The surface covered by this nanobody had two parts: a helical face that mixed hydrophobic side chains with acidic ones, and neighbouring loops that offered exposed backbone and more negative charge. It belonged to a PilT domain protein from Methanomicrobiales.

The target sequence was: MFNTSIITNIEFLGWSGHTETGYRKAVEFMSYSRIFSLNKEISEITIDLRRKYKIKLPDAVIAATAINYDLNLITRNEGDFNNIHGLEIYNPFI

The starting nanobody was: DVQLQASGGGSVQAGGSLRLSCVASQNISNIPNLGWYRQVPGSQRERVALIFNTLTHYAGSVEGRFTISRDNAKNSIYLQMNNLKPEDSAVYYCRAIDRRSYWGQGTQVTVSS

Computed backbone of the complex, before any changes:
């Protein structure tokens, strides 16, 4: 079981480039994940991050979700998060 | 490296209070993520309280009873624990996260019925 943000779920499943077969496989893959919805606590942290950093809203929600639920953030795109203090980031592909 | 030293544990009867302290080896005023965790033998550590910058968050099992705070002048993080229950018995750890985690040594809390 994987822990993911609702933003990650939306971006992955909503990509317009999926074939019908690719979309169904993506839905099946996400069925093995726990998806964390946006709530008041995550919103407060997201606002704090957006005020402190030049970070895009989707990335701020992802980071805030990890902070709120004490999760390690695993990403291939660690550059998007490198400036954020208070969060551990792991890139398993390095 | 930030070194953290936790203290203030002990034995108390149910309904009692304890205040845990965590002293850092260096200035923590710019560390945005500070927390208290607890661990019962055979289980993973769980976070019971968080300070993220100015925001606080608590595990549901301790909300309303525990208060996390920081004193930047003393480089210290505190956990005020009120109305303690036997299920709060655990080793308590402080944690600071900047870009990596720094953990304090544990302090034992034992709550008897």
């Amino acid at each position: 079981m994987f822990n993911t943000s609702i933003i990650t779920n939306i971006e992955f499943l909503g990509w317009s480039g999926h074939t019908e077969t690719g979309y169904r496989k993506a839905v099946e893959f996400m069925s093995y994940s726990r998806i964390f919805s946006l709530n008041k606590e995550i919103s407060e942290i997201t606002i704090d991050l957006r005020r402190k950093y030049k970070i895009k809203l989707p990335d701020a929600v992802i980071a805030a979700t990890a902070i709120n639920y004490d999760l390690n953030l695993i990403t291939r795109n660690e550059g998007d998060f490198n400036n954020i203090h208070g969060l551990e980031i792991y890139n398993p592909f390095i | 490296d930030v070194q953290l030293q936790a203290s203030g544990g002990g034995s108390v009867q149910a309904g009692g209070s304890l205040r845990l302290s965590c002293v850092a080896s260096q200035n923590i005023s710019n560390i945005p993520n500070l927390g208290w965790y607890r661990q019962v033998p055979g289980s993973q550590r769980e976070r019971v309280a968080l300070i993220f910058n100015t925001l606080t968050h608590y595990a549901g099992s301790v909300e309303g009873r525990f208060t996390i705070s920081r004193d930047n002048a003393k480089n210290s993080i505190y956990l005020q624990m009120n109305n303690l229950k036997p299920e709060d018995s655990a080793v308590y750890y402080c944690r600071a996260i900047d870009r990596r985690s720094y953990w304090g040594q544990g302090t034992q809390v034992t709550v008897s019925s």

Every structure and binding outcome here came from computational prediction, and none was measured in an assay. Residues were numbered sequentially along each chain, without an antibody numbering scheme.

At the start, the binder's CDR2 lay against the target's helices around Ile45, while CDR1 and CDR3 met the target loop from Asn82 to Glu88. Each candidate carried edits to the binder and was compared with the parent sequence, meaning the best design up to that point.

The first candidate changed asparagine 33 to alanine in CDR1. The asparagine had rested on the target's Gly86 and hydrogen-bonded to its backbone. This variant was predicted to be a far weaker binder than the parent sequence. It found no reliable pose, perhaps because a methyl group could not supply that bond.

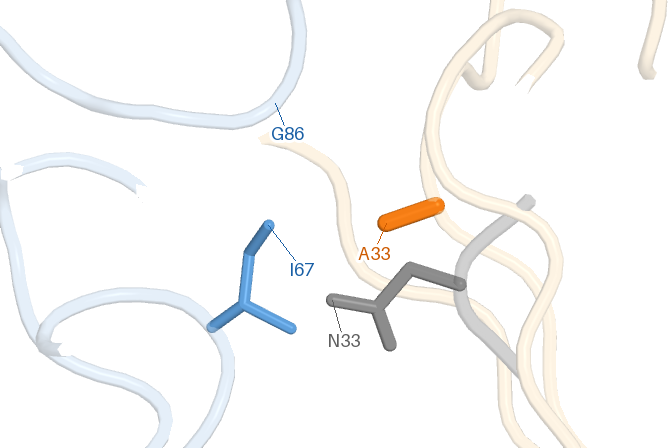
Asparagine 33 to alanine near the target's Ile67 and Gly86, with the old side chain in gray, the new one in orange and target residues in blue. These views use one predicted model apiece and draw its polar contacts as dashes; the discussion ignores those that don't recur across predictions.

Next came leucine 55 to arginine in CDR2, with arginine 99 to isoleucine and arginine 100 to threonine in CDR3. On the target, Leu55 had packed against Glu44 and Ile45, Arg99 had met His85 and the Asn82 backbone, and Arg100 had grazed Glu88. Predicted binding was much worse. No dependable complex emerged, and the three edits could not be judged separately.

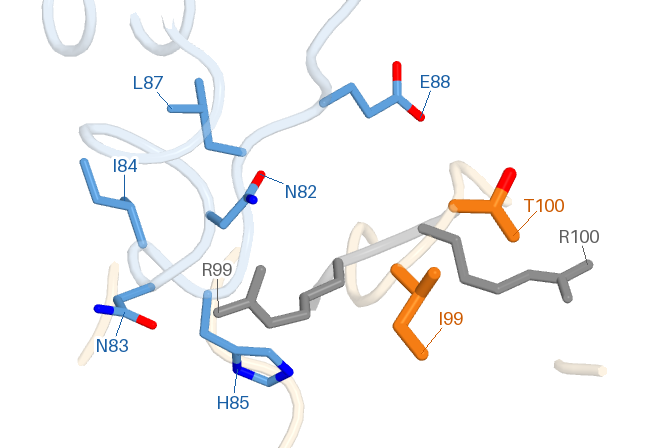
Arginine 99 to isoleucine and arginine 100 to threonine, by the target's Asn82, His85 and Glu88.

Another candidate combined phenylalanine 52 to leucine, leucine 55 to phenylalanine and arginine 99 to tyrosine. Phe52, in CDR2, had covered the target's Ile45, Leu49 and Ile67, and the other two held the contacts just described. According to the prediction, the binder became far worse at holding the target. Its placement was uncertain; the hydrophobic patch may have needed particular shapes, though no single edit was isolated.

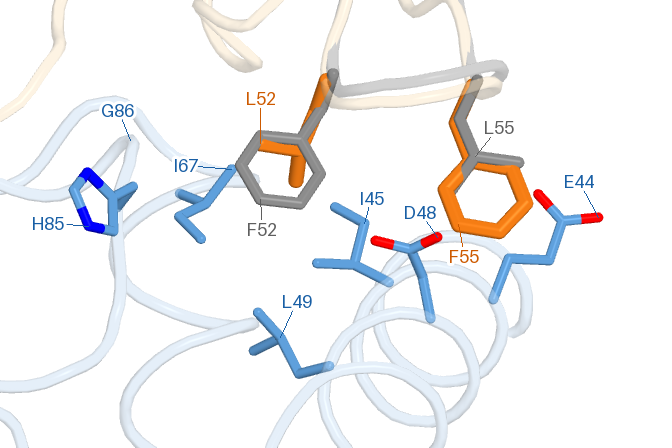
Phenylalanine 52 to leucine and leucine 55 to phenylalanine, overlaid on the parent's pose by the target's Ile45, Leu49 and Ile67.

Within CDR3, a candidate changed isoleucine 97 to valine, aspartate 98 to leucine and arginine 99 to glycine. Ile97 had packed on the target's Gly86 and Leu87, while Asp98 had bonded to their backbone and, like Arg99, touched His85. The result was a weaker predicted binder. Val97 kept its packing and Gly99 made a backbone bond to His85, but the hydrogen bonds of Asp98 and Arg99 were gone, a combined loss that may have explained the drop.

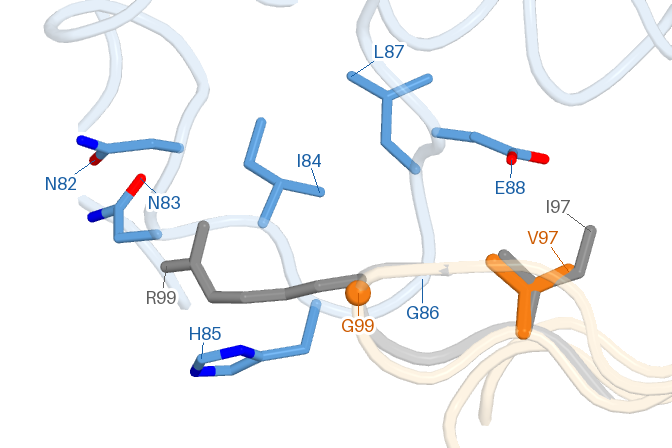
Arginine 99 to glycine and isoleucine 97 to valine, along the target's Asn82 to Glu88.

Leucine 55 to arginine then returned, alongside isoleucine 97 to histidine and arginine 99 to leucine. The old residues had touched both the target's Ile45 helix and its His85 loop. Computed binding fell far below that of the parent sequence. With no trustworthy pose, the cause stayed open, although two hydrophobic contacts had been handed to polar side chains.

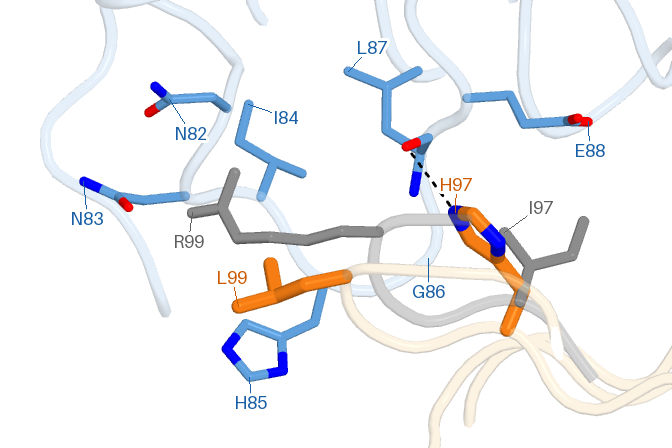
Arginine 99 to leucine and isoleucine 97 to histidine, beside the target's His85, Gly86 and Leu87.

Phenylalanine 52 to histidine followed, replacing the ring over the target's Ile45, Leu49 and Ile67. The prediction made this binder much worse at holding the target. It had no settled position, which suggested that a smaller, polar ring was a poor partner for three aliphatic side chains.

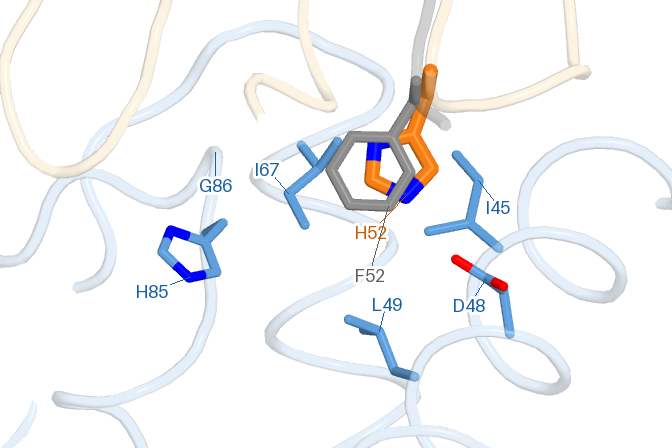
Phenylalanine 52 to histidine, facing the target's Ile45, Leu49 and Ile67.

Nearby in CDR2, leucine 50 to isoleucine altered a residue that only brushed the target's Ile67. This variant was a far weaker binder in the prediction and could not be placed with confidence. So slight a contact did not explain that, though branching closer to the backbone might have disturbed the binder's own packing.

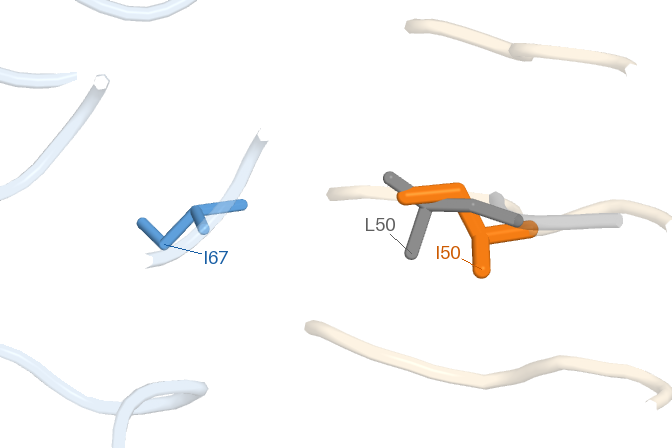
Leucine 50 to isoleucine, next to the target's Ile67.

Asparagine 33 to aspartate revisited the residue bonded to the target's Gly86 backbone. Binding after this edit was predicted to be much worse, and no convincing pose formed. Aspartate kept the shape but lacked the amide's hydrogen-bond donor, and its charge probably suited this acidic surface badly.

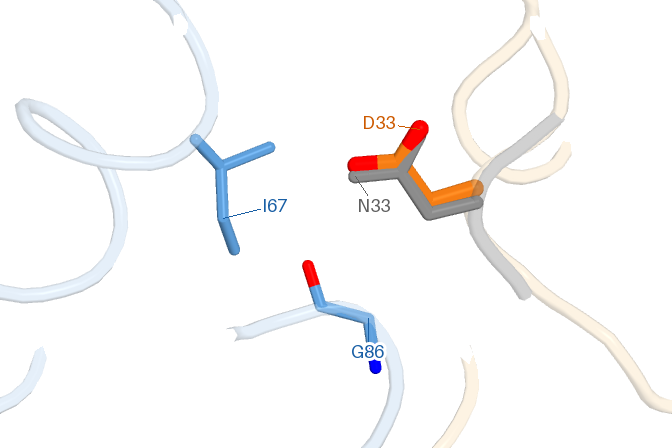
Asparagine 33 to aspartate, near the target's Ile67 and Gly86.

Then came aspartate 98 to histidine, where the old residue had hydrogen-bonded to the target's His85 and the backbone of Gly86 and Leu87. The binder was predicted to hold the target about as well as before, and the parent sequence stayed. His98 only packed on His85, but the binder's Arg99 gained a backbone bond to that residue, possibly compensating.

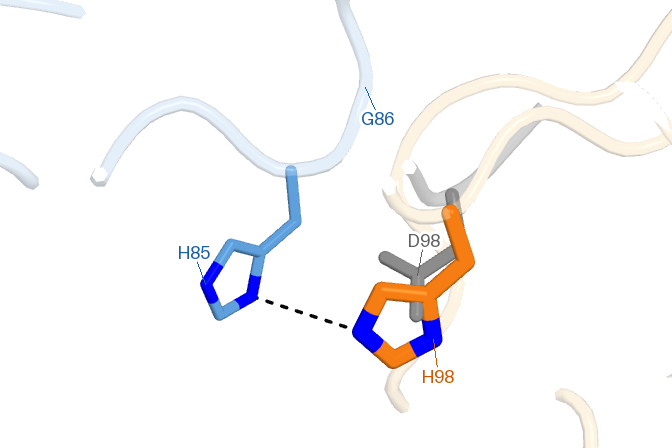
Aspartate 98 to histidine, beside the target's His85 and Gly86.

The next candidate joined histidine 57 to phenylalanine in CDR2 with isoleucine 97 to threonine and serine 101 to lysine in CDR3. On the target, His57 had skimmed Glu41 and Asn68, Ile97 had packed on Gly86 and Leu87, and Ser101 had bonded to Glu88. This was a stronger predicted binder, and it became the parent sequence.

Phe57 now packed on the target's Glu41, Glu44 and Ile45, and Thr97 kept the old contacts. Lys101 formed a salt bridge with the target's Asp70 and hydrogen bonds with Asn72 and Glu88, while the binder's Tyr37 lost its bond to Asp70 and Arg95 its bridge to Glu88. Broader helix coverage and a positive charge among acids were both plausible reasons, but the credit belonged to the set.

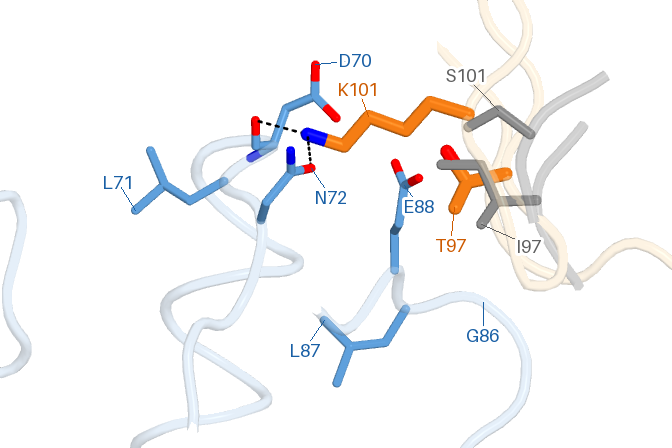
Serine 101 to lysine and isoleucine 97 to threonine, by the target's Asp70, Asn72, Gly86, Leu87 and Glu88.

On this new parent, arginine 99 to tyrosine replaced a residue bonded to the target's backbone at Asn82 and Ile84. Predicted binding was on par with the parent sequence, and the edit was not kept. The tyrosine lay against the target's Ile84 and His85, apparently trading hydrogen bonds for packing of similar value.

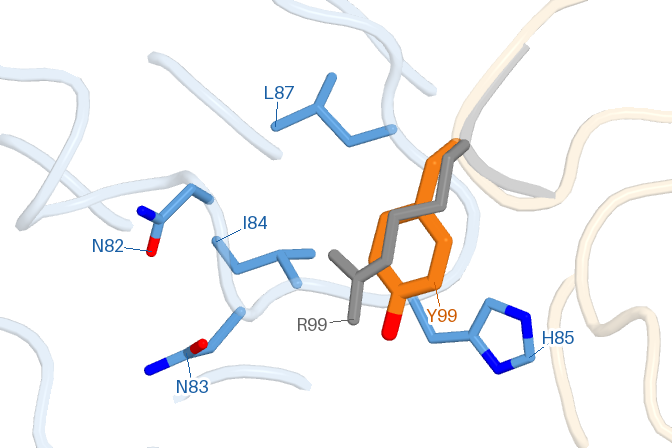
Arginine 99 to tyrosine, near the target's Asn82, Ile84 and His85.

Arginine 99 to tyrosine was then combined with aspartate 98 to asparagine and arginine 100 to valine, three neighbours that had run along the target's Asn82 to Glu88 loop. According to the prediction, the binder held the target far less well. No reliable pose remained. Since the tyrosine alone had been tolerated, the trouble probably lay in the other edits or the combination.

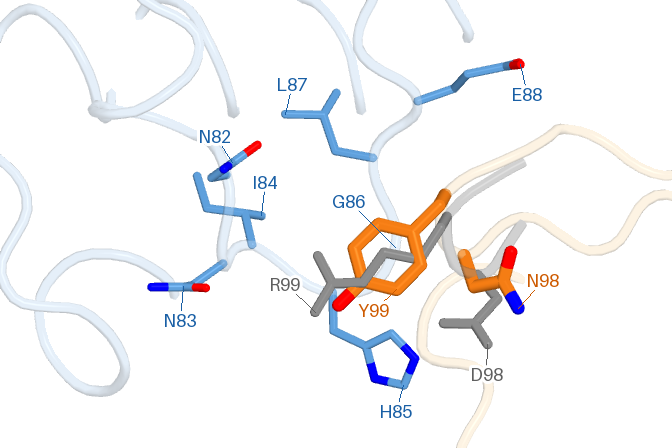
Arginine 99 to tyrosine and aspartate 98 to asparagine, overlaid on the parent's pose by the target's Asn82 to Glu88.

Arginine 100 to phenylalanine changed a residue that had hardly reached the target's Glu88. The variant was predicted to be about as effective a binder, so the parent sequence stood. The ring made just as little contact and, although some bonds shifted elsewhere, the position seemed peripheral.

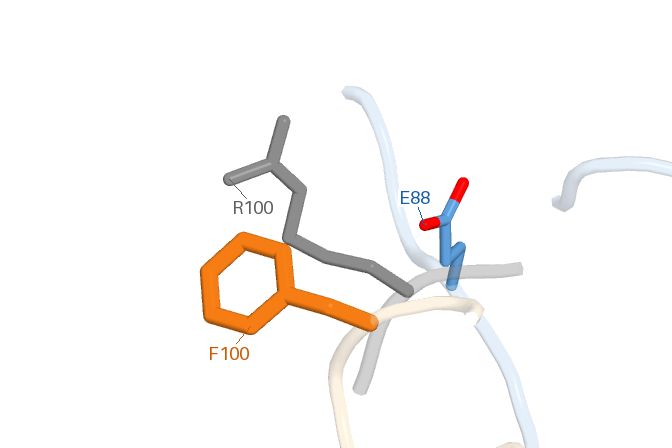
Arginine 100 to phenylalanine, near the target's Glu88.

Leucine 55 to glycine removed the side chain lying on the target's Glu44 and Ile45. Computed binding was much worse than that of the parent sequence, with no dependable pose. Glycine presumably left the helix uncovered and may also have loosened CDR2.

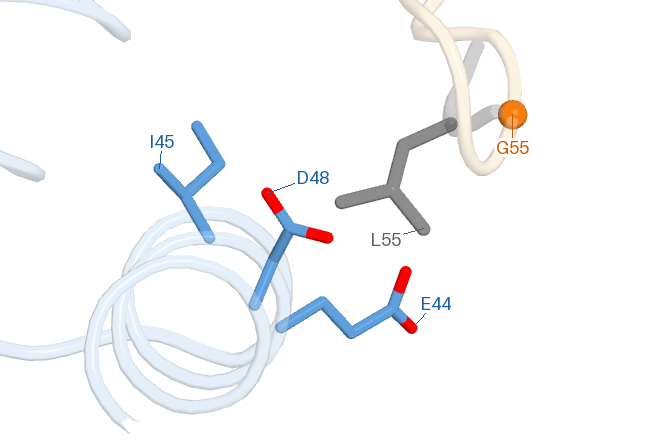
Leucine 55 to glycine, overlaid on the parent's pose by the target's Glu44, Ile45 and Asp48.

Leucine 50 to phenylalanine enlarged a residue in faint contact with the target's Ile67 and Asn68. The prediction made the binder better at holding the target, and this became the parent sequence. Phe50 still only grazed those residues. The binder's framework residues Tyr37 and Arg47 regained bonds to the target's Asp70 and Ile67, but they had also done so with phenylalanine at 100, without benefit. The contacts therefore left the gain unexplained; given the isoleucine result, side-chain shape may have mattered within the binder itself.

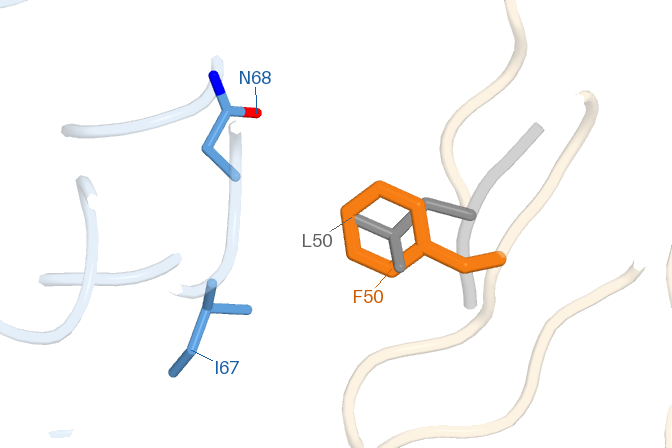
Leucine 50 to phenylalanine, beside the target's Ile67 and Asn68.

Asparagine 53 to lysine, in CDR2, replaced a residue that had packed on and hydrogen-bonded to the target's Asp48. This was a far weaker predicted binder, whose position was left uncertain. Despite the acid on offer, lysine may have been too long, or been repelled by the target's nearby Lys52.

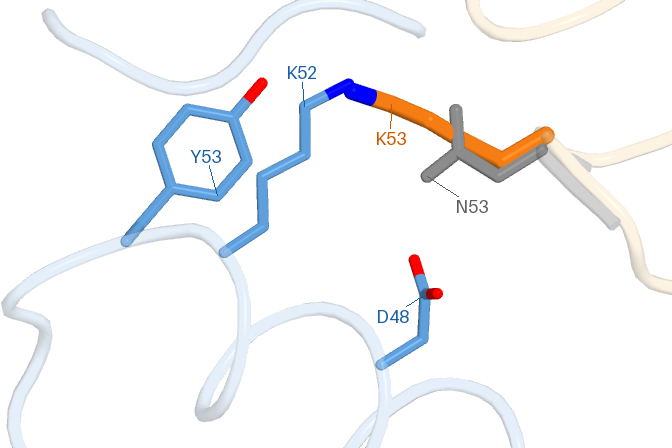
Asparagine 53 to lysine, overlaid on the parent's pose by the target's Asp48, Lys52 and Tyr53.

A further candidate combined leucine 55 to methionine, arginine 95 to asparagine in CDR3, and lysine 101 to tryptophan. On the target, Leu55 had covered Glu44 and Ile45, Arg95 had formed a salt bridge with Asp70, and Lys101 had bonded to Asn72 and Glu88. Binding after these edits was predicted to be much worse. Met55 extended its packing to the target's Asp48 and Trp101 lay on Asp70, Leu71 and Asn72, but Asn95 made no lasting contact. Losing two positive charges beside the acidic loops was a likely cause, though not an isolated one.

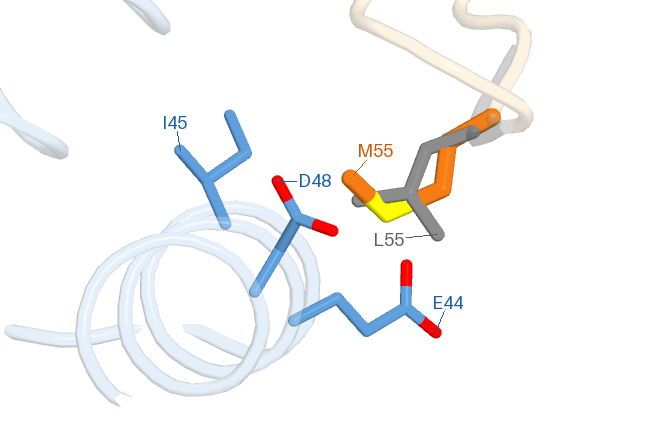
Leucine 55 to methionine, against the target's Glu44, Ile45 and Asp48.

Asparagine 33 to lysine again changed the partner of the target's Gly86. The binder was predicted to hold the target far less well. Lys33 reached instead to the target's Asp70 and the Ile67 backbone, and the binder's Tyr37 and Arg47 lost contacts there. Even a new salt bridge apparently could not replace the short amide, which had also outperformed alanine and aspartate.

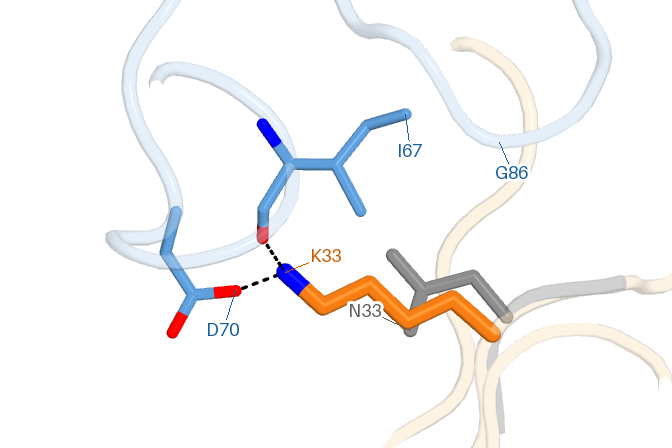
Asparagine 33 to lysine, among the target's Ile67, Asp70 and Gly86.

Next door in CDR1, proline 32 to glutamine replaced a ring resting on the target's His85 and Gly86. This variant was a stronger predicted binder and became the parent sequence. Gln32 hydrogen-bonded to the target's Tyr53 and His85 and to the backbone of Asn83, His85 and Gly86. The binder's Asn53 also bonded to Tyr53, while Asp98 gave up some contact with the loop. An amide able to donate and accept probably satisfied polar groups that proline could not.

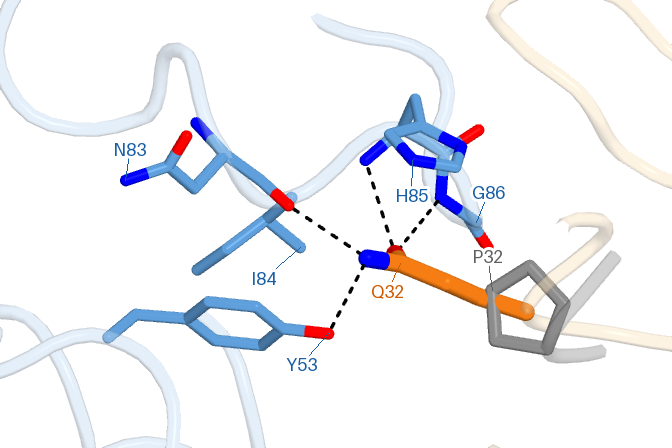
Proline 32 to glutamine, by the target's Tyr53 and Asn83 to Gly86.

That candidate was the best overall, carrying Gln32, Phe50, Phe57, Thr97 and Lys101. It was predicted to bind far better than the starting design, with a confidently modelled interface.

Its sequence was: DVQLQASGGGSVQAGGSLRLSCVASQNISNIQNLGWYRQVPGSQRERVAFIFNTLTFYAGSVEGRFTISRDNAKNSIYLQMNNLKPEDSAVYYCRATDRRKYWGQGTQVTVSS

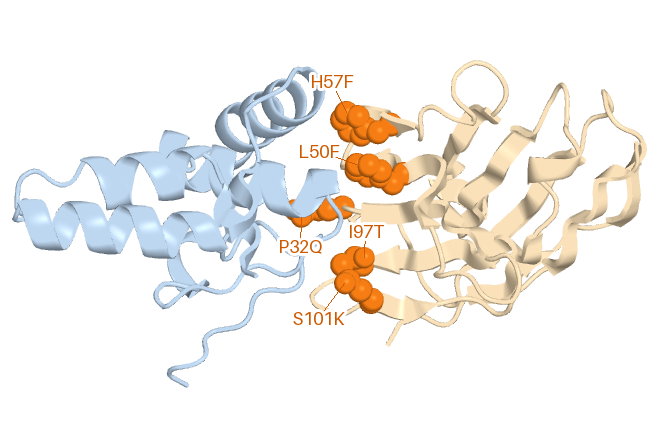
The whole final complex, with the target in pale blue, the binder in pale orange and the side chains that differ from the start as orange spheres.

Taken together, the predictions favored hydrophobic cover for the target's helices around Ile45, Leu49 and Ile67, supplied by the binder's Phe52 and Leu55 and joined by Phe57. They also favored phenylalanine at 50, despite its minimal contact. Neutral amides suited the polar sites: Gln32 and Asn33 for the target's loop backbone around Gly86, and Asn53 for its Asp48 and Tyr53. Near the target's Asp70 and Glu88 they favored the binder's positive Arg47, Arg95 and Lys101, although those residues were never tested singly.

Binder positions 98, 99 and 100 each tolerated a single replacement, but not the multiple edits tried there. The predictions argued against histidine at 52, glycine at 55, isoleucine at 50 and alanine at 33, and against putting a charge in place of the amide at 33 or 53, even with a target acid close by.